# Fitting a nanobody to a strand and helix of HPr

A protein strand offers backbone hydrogen bonds to any partner that can line up with it, but the side chains around it make their own demands. At this site, on the HPr family phosphocarrier protein from Desulfogranum marinum, nonpolar side chains lie near a helix bearing a positively charged arginine. How can one nanobody surface suit backbone, hydrocarbon and charge together?

Target sequence: MSQVIASYNIGNSKGVHGRVATKLAEIALEFDVEVLIEHNGSQVSCDSILDVLSMALVHGSEVQVILSGEKARSALVEIGAVLTAENDP

Starting nanobody: DVQLVESGGGSVQAGGSLRLSCAASGKTSSIEVMGWFRQAPGKEREGVAAGVTEEGILYYADSVKGRFTVSLDNAENTVYLQMNSLKPEDTALYYCAASLKDYENDLLVENYDYWGQGTQVTVSS

Backbone model:
Amino acid sequence: MSQVIASYNIGNSKGVHGRVATKLAEIALEFDVEVLIEHNGSQVSCDSILDVLSMALVHGSEVQVILSGEKARSALVEIGAVLTAENDP
Amino acid sequence: DVQLVESGGGSVQAGGSLRLSCAASGKTSSIEVMGWFRQAPGKEREGVAAGVTEEGILYYADSVKGRFTVSLDNAENTVYLQMNSLKPEDTALYYCAASLKDYENDLLVENYDYWGQGTQVTVSS
């Protein structure tokens, strides 16, 4: 298997709050992929909404996302759109 | 239409590092993906790492994740492969490749249109 990696800057003015974290978890489930978010040397799974919220990602934070699974590239399109969007999903 | 020239291969002891470079020339604006492949003696050519030029999406084979880093310099039309913690199993002829189309899996040999001549990497124990 392969790993797909991309970097994004958080676009939402409120950062990655509950609605955003929930959408990331939904995408991971829908595509049956593992989604990890890395920021400042810390890495969490999007399966845990609380862990994602604990990262305290604010507008303009640069994050790396790491996806694994057969549909990883398709899921990345959705993940990137959510992370870079200025408005809530 | 596109020429690829690899450099940076060589011999190193296990645990060492090497950095490969691949410069593209010709009709480089049509390149959507650049990747690294390798072929060990008696084995099939396999994908190692790749990068989507405009979007910066990176692919890594499981066998190299955490050890190898692919990076792209779009201004210089160059792709790099930083290889750390090298193992004897990494010994192979390493090829640079370019694709005109971004596929779902950019580590598949059949998805690439242009190939370099290869640079040898030898890792001794």

All structures here are computed, and every verdict on binding is a prediction from a modelled interface, not a measurement. Residues are numbered sequentially along each chain, without an antibody numbering scheme.

Initially, the binder's Leu58 and Tyr60 form backbone hydrogen bonds with target Ile5 and Gln3, and its Asp62 does so with target Met1. The binder's Glu55 in CDR2, and Asp102 and Asp106 in CDR3, form salt bridges with target Arg73. Each round alters the current lead, beginning with this design.

## Round 1: I57R and Y59F

In CDR2, Ile57 rests against target Leu76, while Tyr59 lies against target Val4 and hydrogen-bonds to Arg73. What follows from adding a charge to one and removing the other's hydroxyl?

Predicted binding is sharply reduced, and the model cannot place the binder reliably. Arginine may suit the nonpolar Leu76 poorly, though the lost hydroxyl could also matter.

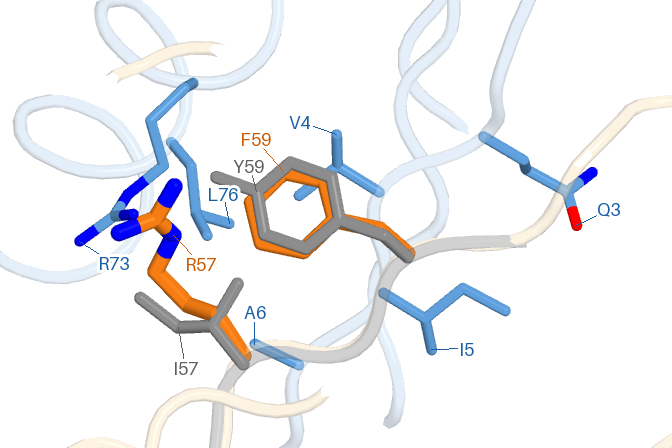
I57R and Y59F, overlaid on the earlier pose near target Val4, Arg73 and Leu76, with old side chains gray, new ones orange and target residues blue. The close-ups each come from a single predicted structure, whose polar contacts are dashed; only those that persist from model to model count as bonds in the text.

## Round 2: L58R and D106P

Leu58 pairs with the backbone of target Ile5, and Asp106 bridges to target Arg73. How do arginine and proline fare here?

The variant ranks worse, with no trustworthy pose. Proline cannot form a salt bridge and may bend CDR3, but the two substitutions cannot be judged separately.

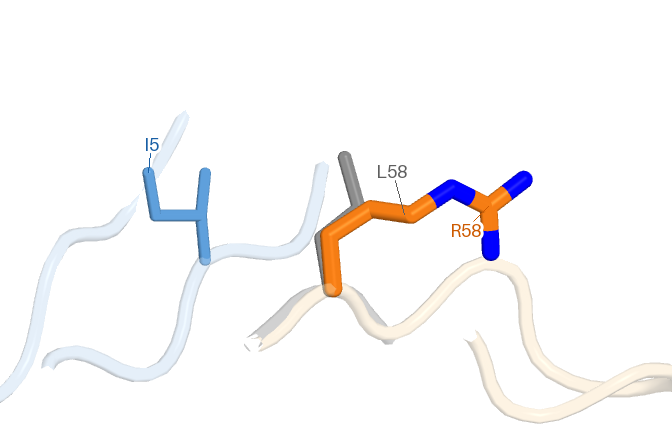
L58R beside target Ile5.

## Round 3: Y59F, Y103M, E104D and L107Y

Tyr59 touches target Val4 and Arg73. In CDR3, Tyr103 grazes Arg73, Glu104 lies along it and hydrogen-bonds to target Ser74, and Leu107 brushes target Ser2. What does replacing all four do?

Predicted binding is reduced. Phe59 lies against Val4 and Arg73 without the hydrogen bond, Met103 still only grazes Arg73, and Tyr107 settles against Ser2. The shorter Asp104 loses Ser74 and scarcely reaches Arg73. The lost hydrogen bonds plausibly outweigh the added packing.

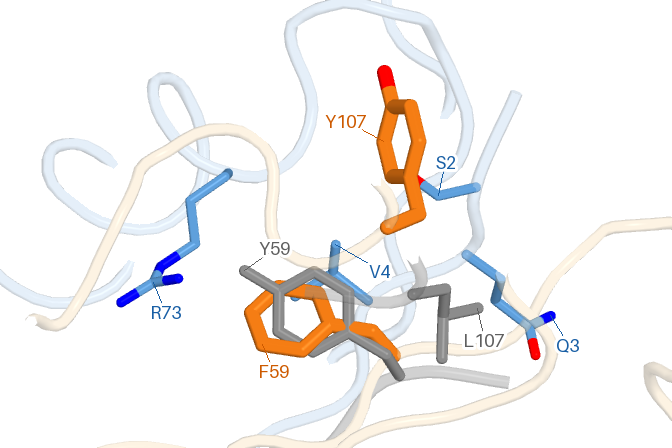
Y59F and L107Y with target Ser2, Val4 and Arg73.

## Round 4: E55K and Y59W

Glu55 pairs with target Arg73, and Tyr59 contacts both Arg73 and Val4. What comes of a charge reversal and a larger ring?

Predicted binding is greatly improved, and this becomes the current lead. Lys55 makes no lasting contact, and Asp106 also loses its salt bridge. Trp59 lies against Val4 and Arg73, so its broad ring may more than repay those losses, although its effect is not isolated.

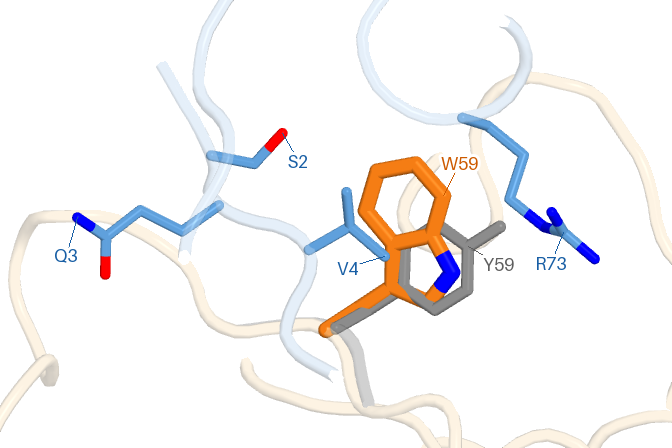
Y59W with target Val4 and Arg73.

## Round 5: L58P and E104D

Leu58 bonds to the backbone of target Ile5. Glu104 now hydrogen-bonds to the backbone of target Arg73 and Ser74, besides contacting their side chains. What do proline and a shorter acid bring?

This design ranks far worse, and its placement is uncertain. Proline lacks the backbone NH used in strand pairing, and aspartate may fall short of the helix.

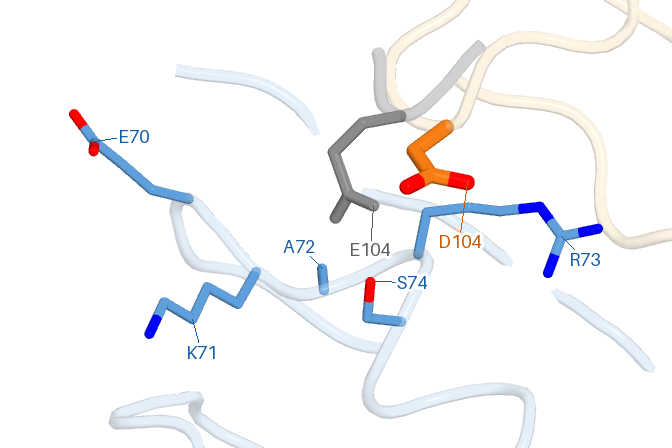
E104D, overlaid on the earlier pose near target Arg73 and Ser74.

## Round 6: G56K and W59Y

Gly56 in CDR2 skims target Ile5 and Ala6, while Trp59 covers Val4 and Arg73. How does lysine combine with a return to tyrosine?

Predicted binding is reduced. Lys56 only skims the same residues. Tyr59 regains its hydrogen bond to Arg73 and Asp106 its salt bridge, yet these apparently do not compensate for the smaller ring or the added lysine.

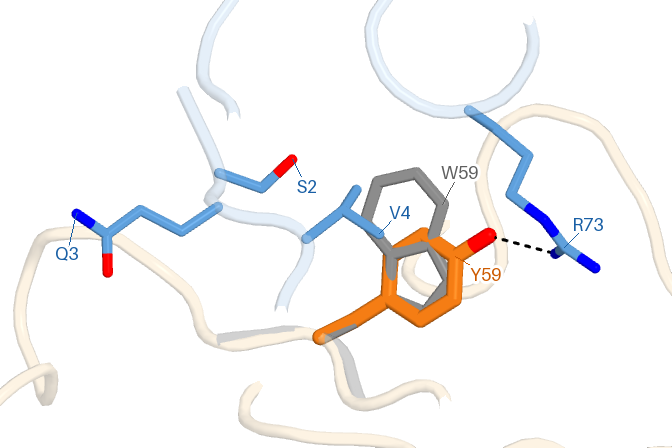
W59Y with target Val4 and Arg73.

## Round 7: G56N and W59Y

Gly56 again starts at the edge of target Ile5 and Ala6, and Trp59 against Val4 and Arg73. What if neutral asparagine accompanies the tyrosine?

The pair ranks worse. Asn56 adds a faint touch on target Ser7, and Tyr59 and Asp106 recover their bonds to Arg73. The shared ring change is a suspect, but so is the loss of glycine's flexibility.

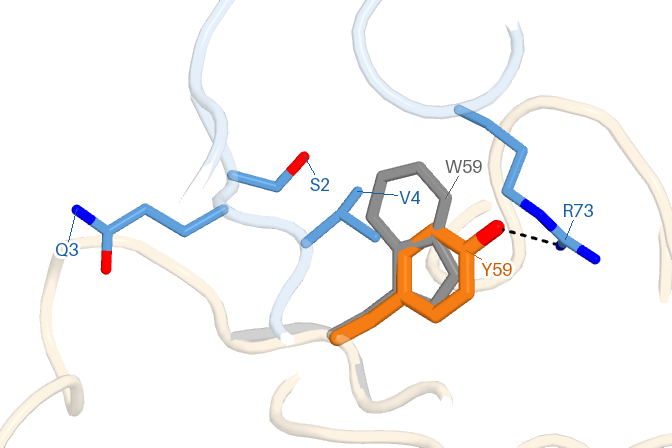
W59Y beside target Gln3, Val4 and Arg73.

## Round 8: E54I and W59Y

Glu54 in CDR2 has no persistent contact with the target, whereas Trp59 meets Val4 and Arg73. What happens when both change and Gly56 stays?

Predicted binding is again reduced. Ile54 remains out of contact, while Tyr59, Asp106 and the backbone of Tyr103 all bond to Arg73. With glycine intact, the loss of tryptophan becomes the likelier common cause.

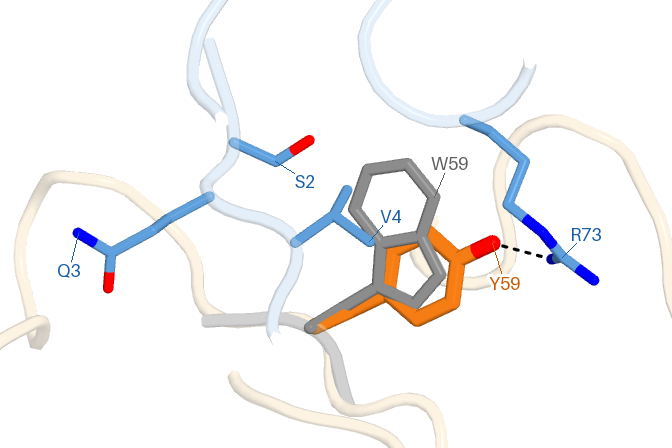
W59Y among target Ser2, Val4 and Arg73.

## Round 9: L58T and L107V

Leu58 pairs with target Ile5, and Leu107 lightly touches target Ser2. How do smaller, beta-branched residues serve?

The variant ranks far worse, and no dependable pose emerges. Threonine and valine generally suit strands, so the loss of nonpolar bulk is a possible cause, though no contacts are available to confirm it.

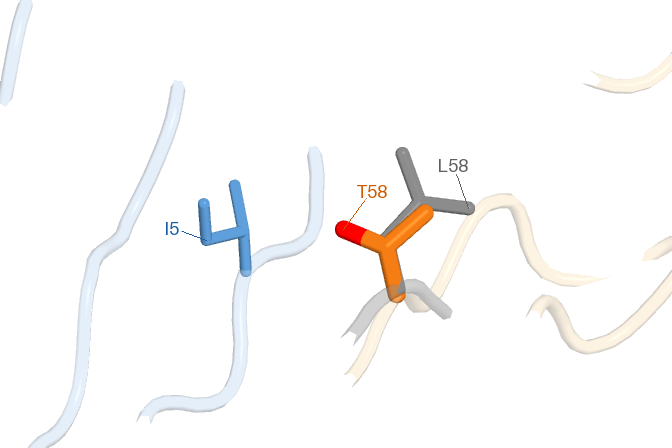
L58T beside target Ile5.

## Round 10: L58I and E104D

Leu58 holds the backbone of target Ile5, and Glu104 reaches target Arg73 and Ser74. What is the effect of two conservative substitutions?

Predicted binding is greatly reduced. Ile58 keeps the backbone bond, but Asp104 loses its hydrogen bonds and merely brushes Arg73 and Ser74. Reach probably matters here, since aspartate has the same charge and is one methylene shorter. Isoleucine may contribute too.

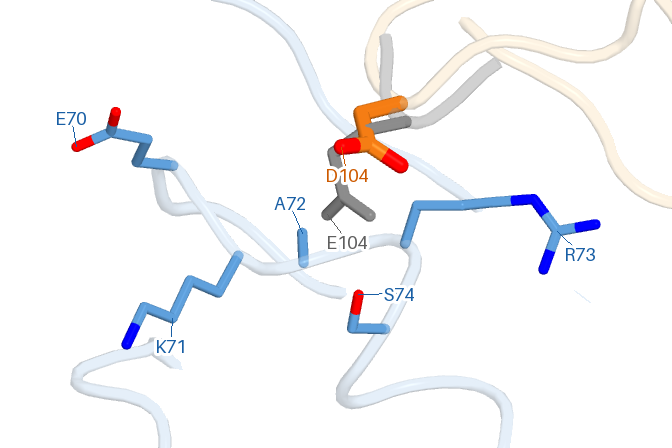
E104D with target Ala72, Arg73 and Ser74.

## Round 11: W59Q and D102E

Trp59 rests on target Val4 and Arg73, and Asp102 forms a salt bridge with Arg73. What do an amide and a longer acid offer?

The result ranks far worse. Gln59 hydrogen-bonds to target Ser2 and touches Val4, but leaves Arg73. Glu102 keeps the bridge, while Ile57, Asp106 and the Tyr103 backbone gain contacts with Arg73. These seem a poor exchange for an aromatic face.

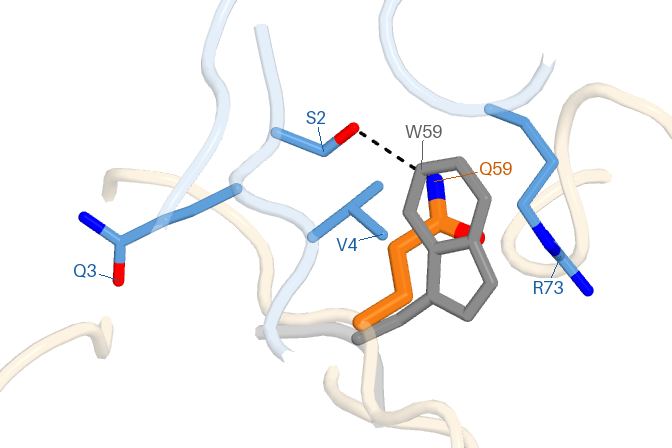
W59Q with target Ser2, Val4 and Arg73.

## Round 12: W59Y and Y103E

Trp59 lies against target Val4 and Arg73, which Tyr103 only grazes. How does tyrosine at 59 fare with another acid near the arginine?

Predicted binding is reduced. Glu103 forms no salt bridge. Tyr59 and Asp106 bond to Arg73 again, but Glu104 loses its bond to the target's Ser74 backbone. The pattern still fits a preference for tryptophan.

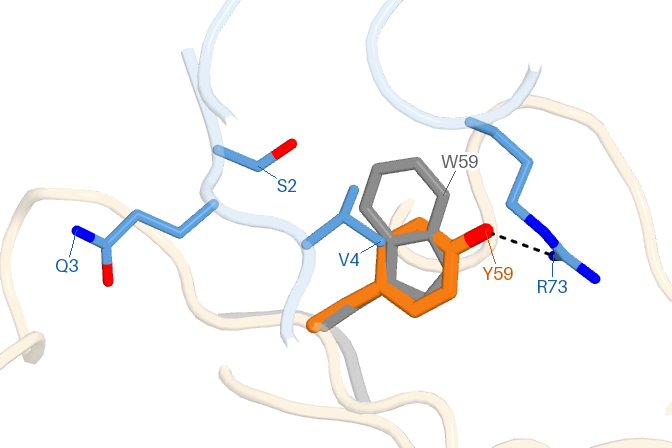
W59Y near target Val4 and Arg73.

## Round 13: E54R and L58F

Glu54 stays clear of the target, and Leu58 pairs with target Ile5. What results from a positive charge and an aromatic ring?

The design ranks better and becomes the current lead. Arg54 makes no regular contact, and Phe58 keeps the same backbone bond. The contacts do not explain the gain.

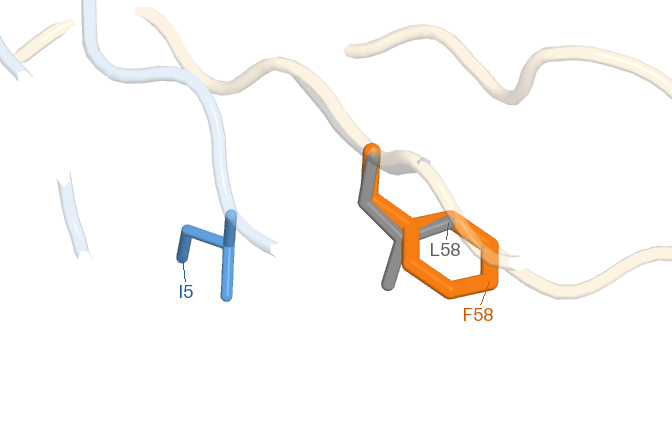
L58F beside target Ile5.

## Round 14: K55E and L107M

Lys55 now sits near the similarly charged target Arg73, and Leu107 brushes target Ser2. What happens with glutamate restored and methionine added?

Predicted binding is sharply reduced, leaving the pose unresolved. Simple charge matching would favor glutamate, so position 55 may act through the loop's shape or overall charge. Methionine's share is unknown.

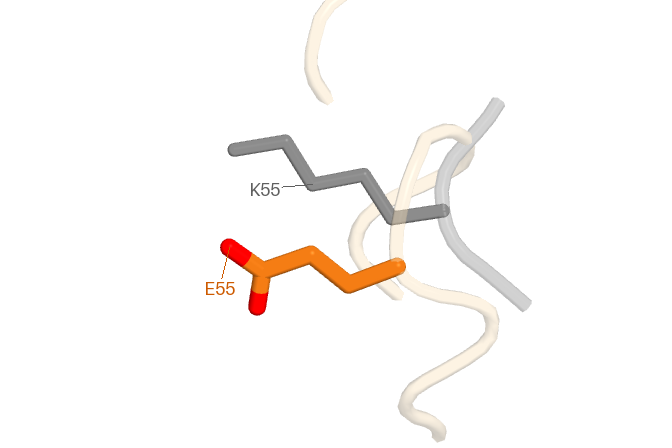
K55E, with no target residue near enough to be drawn.

## Round 15: I57F, F58W, Y103V and N105E

Ile57 contacts target Leu76, and Phe58 pairs with target Ile5. Tyr103 and Asn105 lightly touch target Arg73 and Ser2, respectively. How do larger CDR2 rings combine with these CDR3 changes?

The variant ranks far worse, without a credible pose. The rings might crowd the interface, but any of the four substitutions could be responsible.

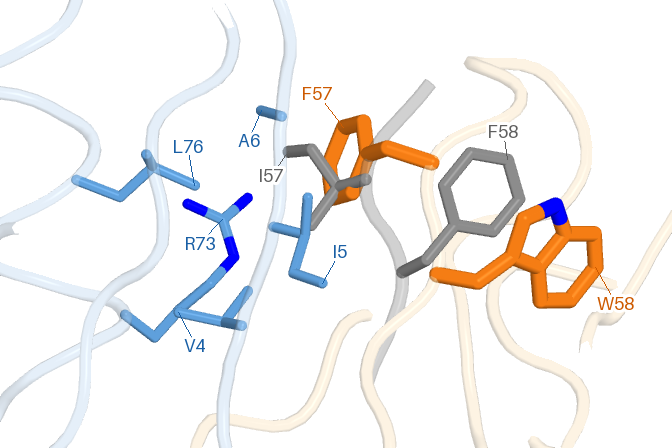
I57F and F58W, overlaid on the earlier pose near target Ile5 and Leu76.

## Round 16: F58L and L108K

Phe58 bonds to the backbone of target Ile5, while Leu108 in CDR3 has no stable target contact. What do leucine and lysine change?

Predicted binding is greatly reduced. Leu58 retains the pairing and Lys108 stays out of contact, but Glu104 loses its bond to the target's Arg73 backbone. Either substitution might shift the loops indirectly.

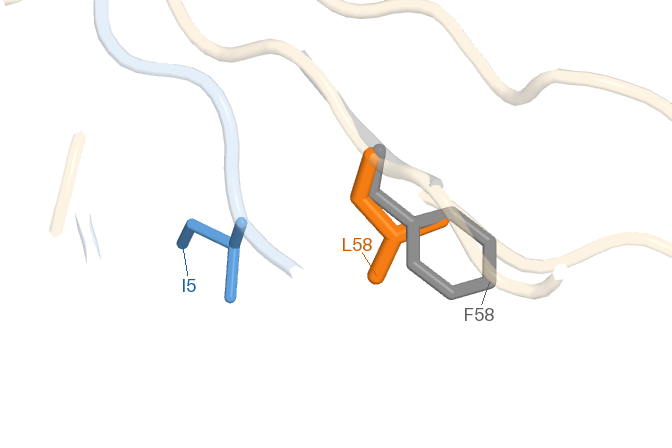
F58L beside target Ile5.

## Round 17: Y103N, D106N, L107M and L108K

Tyr103 grazes target Arg73 and Leu107 grazes target Ser2, while Asp106 and Leu108 make no sustained contact. How does this reworked CDR3 fare?

Predicted binding is improved, and all four substitutions are carried forward. Asn103 still grazes Arg73, and Asn106 and Lys108 stay clear. Met107 nestles against Ser2, and Glu104 gains a hydrogen bond to the backbone of target Ala72. The loop may sit better, though no single substitution can be credited. Since Met107 and Lys108 are tolerated here, K55E and F58L look the likelier causes in rounds 14 and 16.

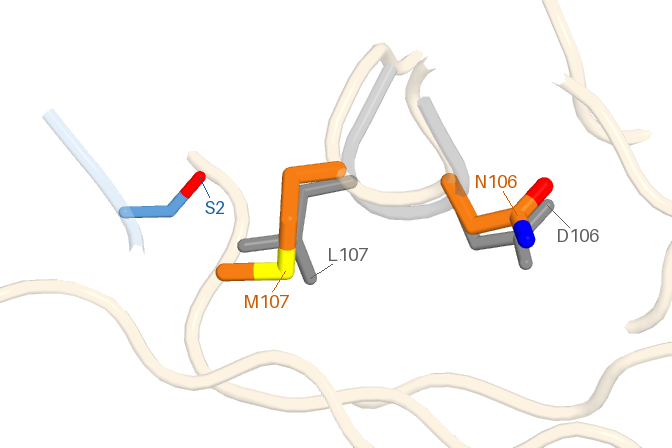
L107M and D106N with target Ser2.

## What this target asks of a binder

The best design combines E54R, E55K, L58F, Y59W, Y103N, D106N, L107M and L108K. It ranks far better than the start, with a confidently predicted interface.

Final nanobody: DVQLVESGGGSVQAGGSLRLSCAASGKTSSIEVMGWFRQAPGKEREGVAAGVTRKGIFWYADSVKGRFTVSLDNAENTVYLQMNSLKPEDTALYYCAASLKDNENNMKVENYDYWGQGTQVTVSS

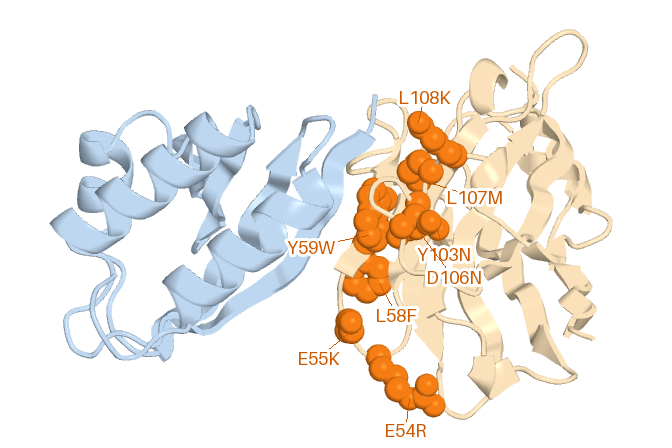
The whole final complex, with the target pale blue, the binder pale orange and side chains that differ from the start as orange spheres.

The predictions favor a binder that pairs its backbone with the target's N-terminal stretch: Phe58 with target Ile5, Tyr60 with Gln3, and Asp62 with Met1. The binder's Ile57 supplies a nonpolar partner for target Leu76, its Lys65 lies against Gln3 and Ile5, and its Met107 meets Ser2.

They also favor a broad aromatic ring, tryptophan, at binder position 59 against target Val4 and Arg73. An acid at 102 pairs with Arg73, and glutamate at 104 is long enough to hydrogen-bond to the helix backbone from target Ala72 to Ser74. Phenylalanine at 58 and lysine at 55 appear preferred for reasons the contacts leave unclear.

Although each was tested only alongside other substitutions, the predictions argue against shortening Glu104, shrinking Trp59, or putting proline or beta-branched residues at 58. Nor do they reward collecting salt bridges to Arg73, since the best design gives up those from positions 55 and 106.